Fitting a nanobody to a polar helical surface

A helical surface rich in aspartate, glutamate and asparagine poses an awkward chemical problem. These side chains interact well with water, so a binder that covers them must offer new hydrogen bonds while also fitting against the nonpolar groups between them. The target here, a DUF7273 domain-containing protein from Caudoviricetes, presented such a surface to a nanobody. All structures and effects on binding were computed, and none was measured.

Target sequence: MYSHHLIADQSDHDLRDDMARELMTVNELLKDEGRTMSALQARQAAQAVITGEISLDRGNEILCALENRLGG

Starting nanobody: EVQLLESGGGEVQPGGSLRLSCAASGFTVSKDAMSWYRQAPGKQREWVSTILRSGRTYYAESVKGRFTISRDNAKNTLYLQMSSLRAEDTAVYYCATFPDSSWDDGDPPKDYWGQGTLVTVKP

Residues are numbered sequentially along each chain, without an antibody numbering scheme. Each design was made from, and compared with, the best sequence up to that point, called the parent sequence.

The first replacement, L52F in CDR2, was predicted to impair binding. The leucine had rested against target E22, L63 and E67, and the phenylalanine variant could not be placed reliably on the target. Both side chains are hydrophobic, so the difficulty may have been shape, with a broad, rigid ring fitting poorly where a branched chain had sat.

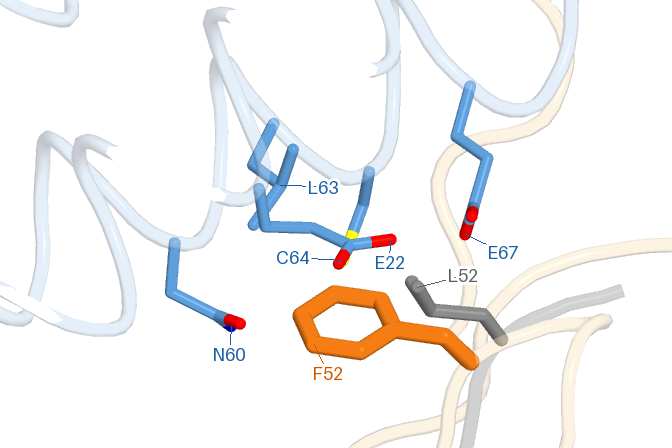
L52F beside target E22, L63 and E67, with the old side chain in gray, the new one in orange and target residues in blue. In every panel, a dashed line is a polar contact in that particular model; some don't hold up in repeat predictions, and the text doesn't count them.

Predicted binding was weaker for S35M/W103Q. In CDR1, S35 had hydrogen-bonded to target N60, while W103 in CDR3 lay against target Q41, I62 and R69. Methionine lacks the serine hydroxyl and glutamine offers much less nonpolar surface than tryptophan, so either could have been responsible. No dependable structure emerged.

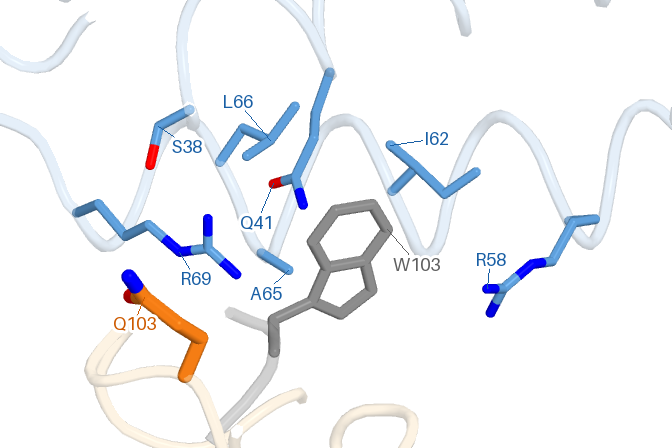
W103Q laid onto the parent's pose, near target Q41, I62 and R69.

L52Y/Y58A, both in CDR2, was disfavored by the calculation. Binder Y58 had lain against target E22 and hydrogen-bonded to it, and L52 touched the same glutamate. The design added bulk at one position and removed a ring at the other, plausibly spoiling the fit around E22, though its binding geometry was uncertain.

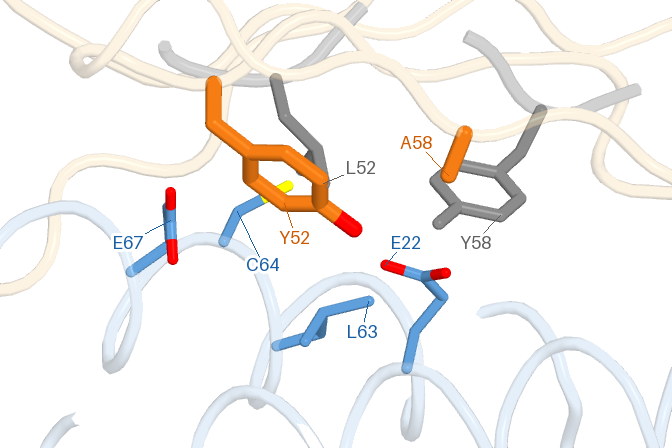
L52Y/Y58A with target E22, L63, C64 and E67.

The pair S35N/Y59F was expected to reduce affinity. Binder Y59, in CDR2, had only grazed target L15, whereas S35 made the hydrogen bond to target N60. Asparagine can also form hydrogen bonds, but its longer reach may not have suited that spacing. The complex was poorly defined, and the two effects could not be separated.

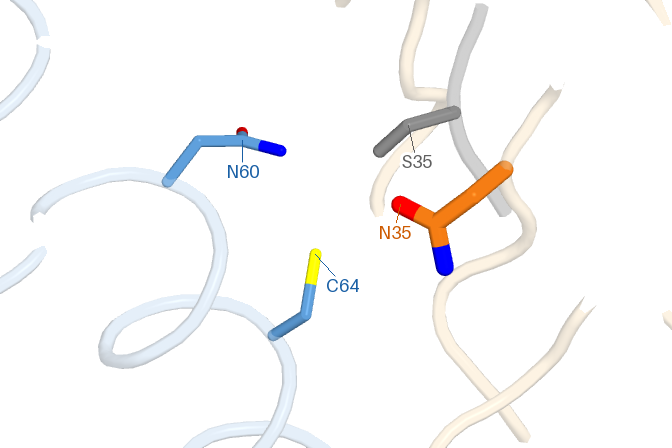
S35N next to target N60 and C64.

Combining S35N with a CDR3 replacement, as S35N/F98L, was predicted to weaken binding. The F98 ring had covered target E61 and A65, and its backbone hydrogen-bonded to target N68. Leucine keeps those backbone groups but offers less flat surface. Without a trustworthy model, lost packing and a disturbed bond to target N60 both remained possible causes.

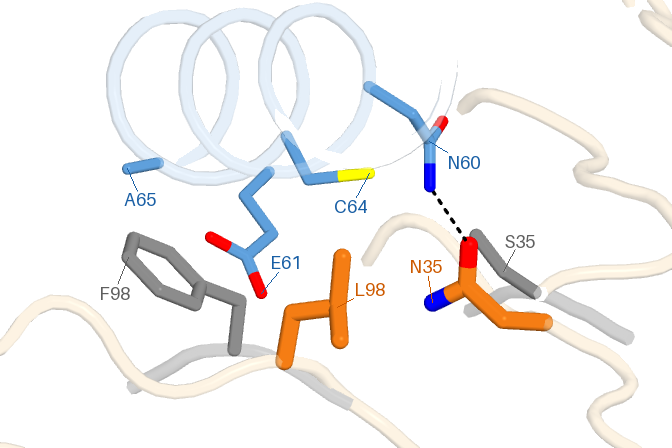
S35N/F98L with target N60, E61, C64 and A65.

With Y58N, predicted binding was weaker. Asparagine could in principle donate a hydrogen bond to target E22 as the tyrosine had, but it is much shorter and has no ring to lay against the helix. Its contacts could not be established, yet the result suggested that a polar group alone was not enough here.

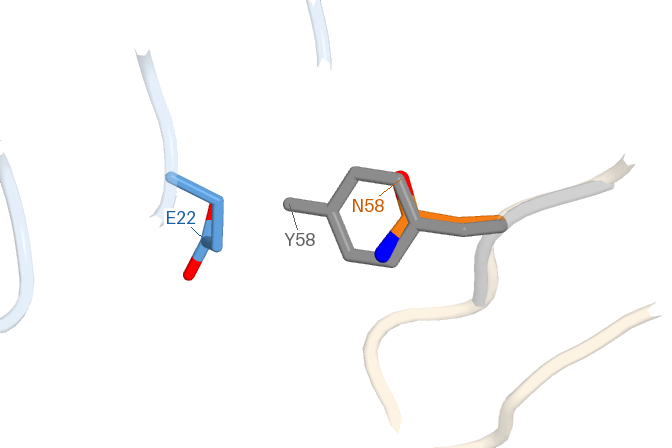
Y58N superimposed on the parent's pose, beside target E22.

R53H, in CDR2, was disfavored by the calculation. The arginine had leaned on target E67, bonded to it through its own backbone, and made hydrogen bonds to the backbone of target E67, N68 and L70. The end of a helix exposes carbonyl oxygens, which suit a long, positively charged donor. Histidine probably could not reach them as well, although its placement was unresolved.

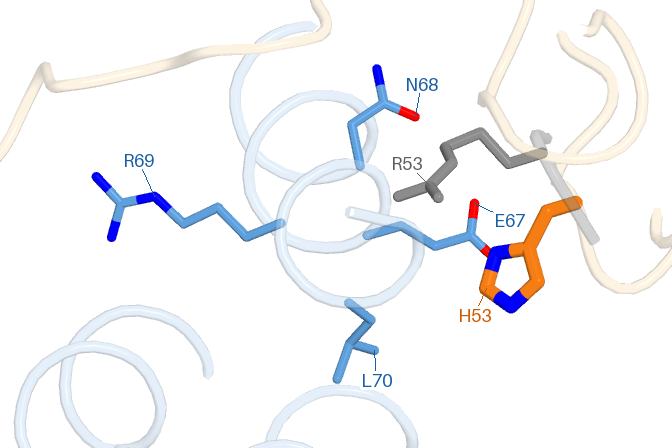
R53H near target E67, N68, R69 and L70.

A33M, in CDR1, was expected to reduce affinity. The alanine methyl had sat against target C64, with its backbone hydrogen-bonded to target N68. So close an approach may leave little room for methionine, which could push the chains apart. The variant gave no reliable complex in which to check this.

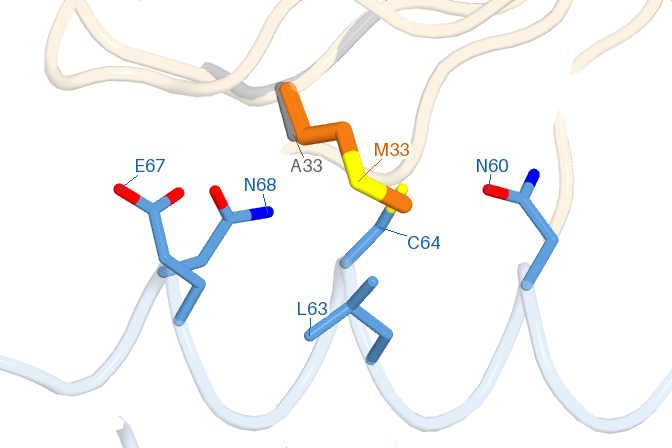
A33M overlaid on the parent's pose, among target N60, C64 and N68.

R53N/W103I was predicted to impair binding. Both replacements shortened large binder side chains, the arginine that reached the target backbone around E67 and the tryptophan that met target Q41, I62 and R69. Lost reach was a reasonable explanation at either site, but the new contacts were too uncertain to interpret.

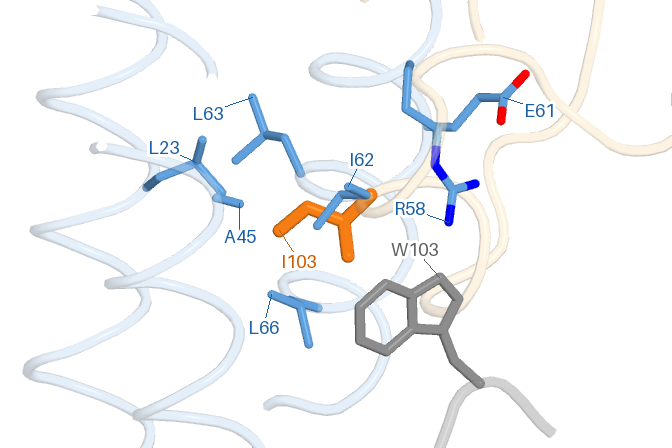
W103I placed on the parent's pose, with target R58, E61, I62 and L66.

For R53L/Y58L, predicted binding was weaker. Leucine has no side-chain donor, so it could reproduce neither the arginine's bonds to the target backbone nor the tyrosine's bond to target E22. The model did not settle on a clear arrangement, and this pair alone could not show which replacement mattered.

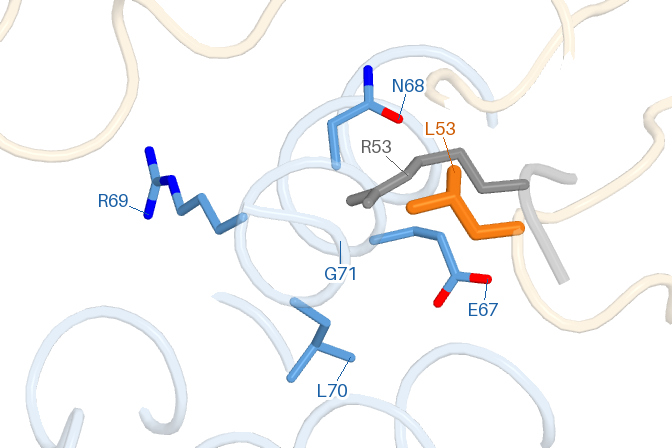
R53L alongside target E67, N68, L70 and G71.

Y58K/D104Q was disfavored by the calculation. It removed the binder's ring from target E22 and altered the CDR3 aspartate that had hydrogen-bonded to target S38. A lysine near a glutamate might form a salt bridge, but exposed charge pairs compete with water and often gain little. There was no credible structure to show whether one formed.

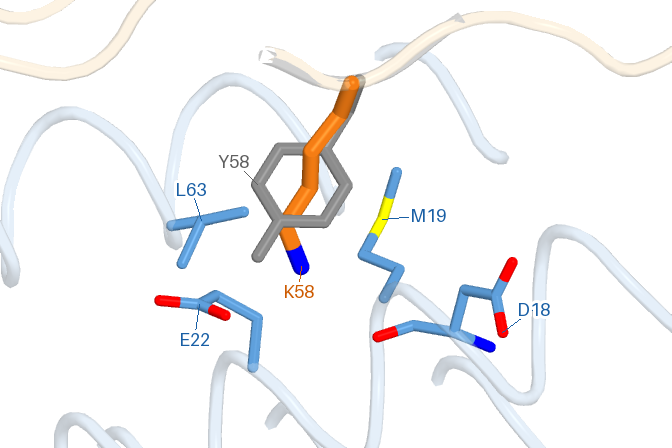
Y58K laid onto the parent's pose, facing target D18, M19, E22 and L63.

F98H was expected to reduce affinity. Histidine kept a flat ring at the CDR3 position that had covered target E61 and A65, but a smaller and more polar one. Burying its nitrogens without suitable partners may have been costly, although the modelled complex was too uncertain to confirm this.

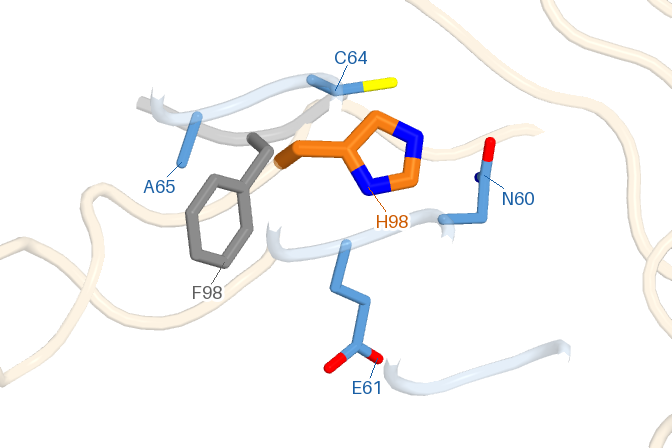
F98H with target N60, E61, C64 and A65.

Y58L alone was predicted to improve binding, and this design became the parent sequence. The hydrogen bond to target E22 disappeared, but leucine kept contact with that residue and extended it to target D18 and M19. Nearby, binder W47 gained packing against target M19, and binder R56 against target E22. Nonpolar contact along this helix apparently outweighed the lost bond. The result also pointed to R53L as the likely liability in R53L/Y58L.

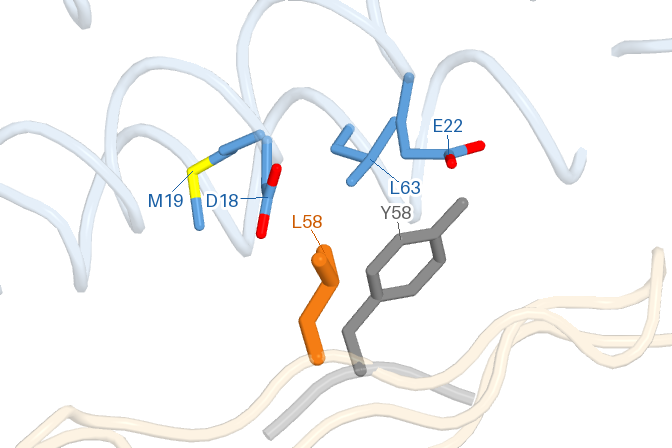
Y58L beside target D18, M19, E22 and L63.

T50D, made in CDR2 with L58 retained, was predicted to weaken binding greatly. The threonine had hydrogen-bonded to target N60, an asparagine also engaged by binder S35, Y37 and W47. Aspartate brings a negative charge into that crowded group and, unlike a hydroxyl, normally cannot donate a hydrogen bond. A poorly compensated buried charge was a plausible cause, though no convincing arrangement of the two chains was found.

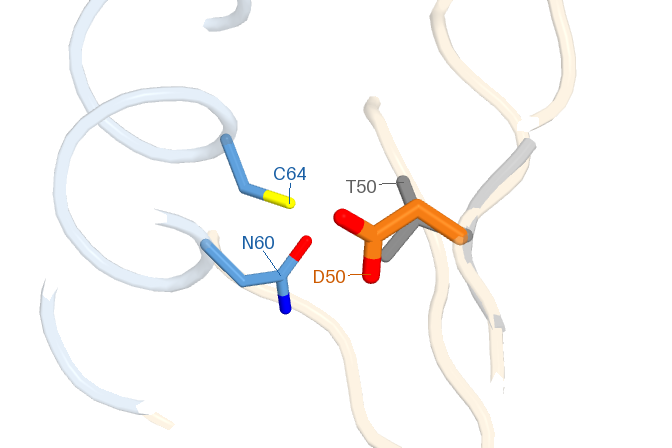
T50D overlaid on the parent's pose, next to target N60 and C64.

D32N/P99L was favored by the calculation, and both replacements joined L58 in the parent sequence. Binder residue 32, in CDR1, rested against target N68 before and after, while residue 99, in CDR3, continued only to brush it. Elsewhere, binder F98 picked up contact with target A65 relative to the parent, and binder L58 lost its contact with target M19. These small shifts did not clearly explain the gain. Removing a charge beside N68 or freeing the loop from proline's constraint might have helped, but neither replacement was tested alone.

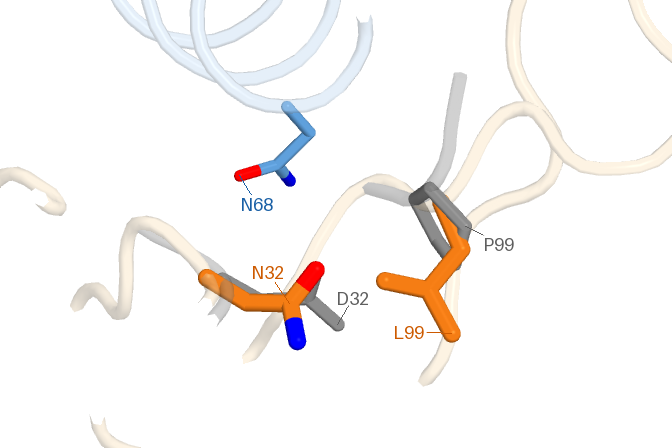
D32N/P99L with target N68.

With L58F, predicted binding was far stronger, and the replacement was kept. In the parent, the leucine had packed only against target D18, whereas phenylalanine spanned target D18, M19, E22 and L63. Binder R56 lost its packing against target E22 but still formed a salt bridge with it. The larger ring probably covered the methionine, the leucine and the nonpolar stems of the acidic side chains more fully. The starting tyrosine had a similar ring without this spread of contacts, perhaps because its hydroxyl held it toward E22 or resisted burial.

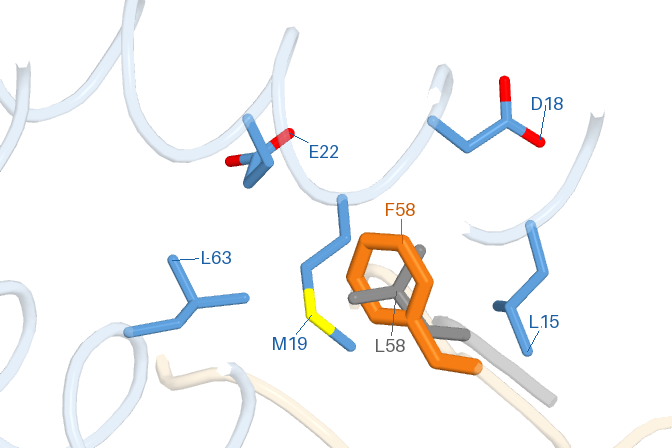
L58F among target L15, D18, M19, E22 and L63.

This last design was the best overall. It carried D32N/Y58F/P99L relative to the starting nanobody, its predicted binding was far stronger than at the start, and its interface was modelled with confidence.

Final nanobody: EVQLLESGGGEVQPGGSLRLSCAASGFTVSKNAMSWYRQAPGKQREWVSTILRSGRTFYAESVKGRFTISRDNAKNTLYLQMSSLRAEDTAVYYCATFLDSSWDDGDPPKDYWGQGTLVTVKP

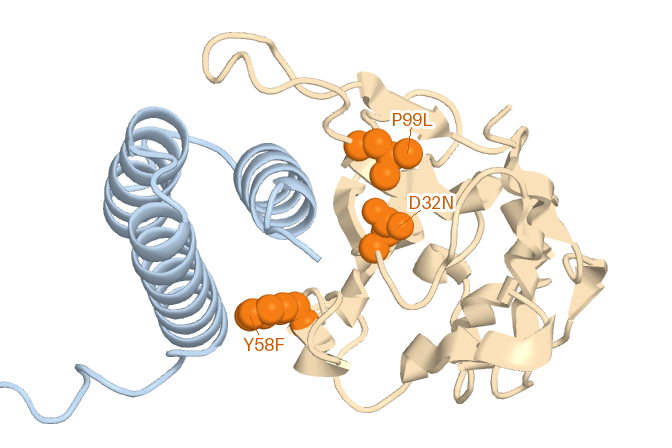
The whole final complex, with the target in pale blue, the binder in pale orange and the side chains of D32N/Y58F/P99L as orange spheres.

Taken together, the predictions favored a sizeable nonpolar side chain at binder position 58, facing target D18, M19, E22 and L63. Phenylalanine did best and leucine also improved on tyrosine, while asparagine was disfavored, as were pairs containing alanine or lysine there. Added bulk did not suit every position: the calculation preferred leucine to phenylalanine at binder position 52, and alanine to methionine at position 33, against target C64. At binder position 98 it preferred phenylalanine to the more polar histidine, and it favored N32 and L99 as a pair.

On the polar side, the predictions favored keeping the small hydroxyl side chains of binder S35 and T50 around target N60, alongside framework Y37 and W47, although S35 was only ever replaced in pairs. They also favored arginine at binder position 53, reaching the target backbone at the end of the helix. In the final model, salt bridges joined binder R56 to target E22, binder D100 to target R35 and R69, and binder D105 to target R35, but none of these was probed. Binder W103 and D104 were no longer among the contacts, so their importance remained unclear. The changes to avoid, by these calculations, were a negative charge at position 50 beside target N60, a shorter side chain in place of R53, and extra bulk at the close-fitting positions 33 and 52.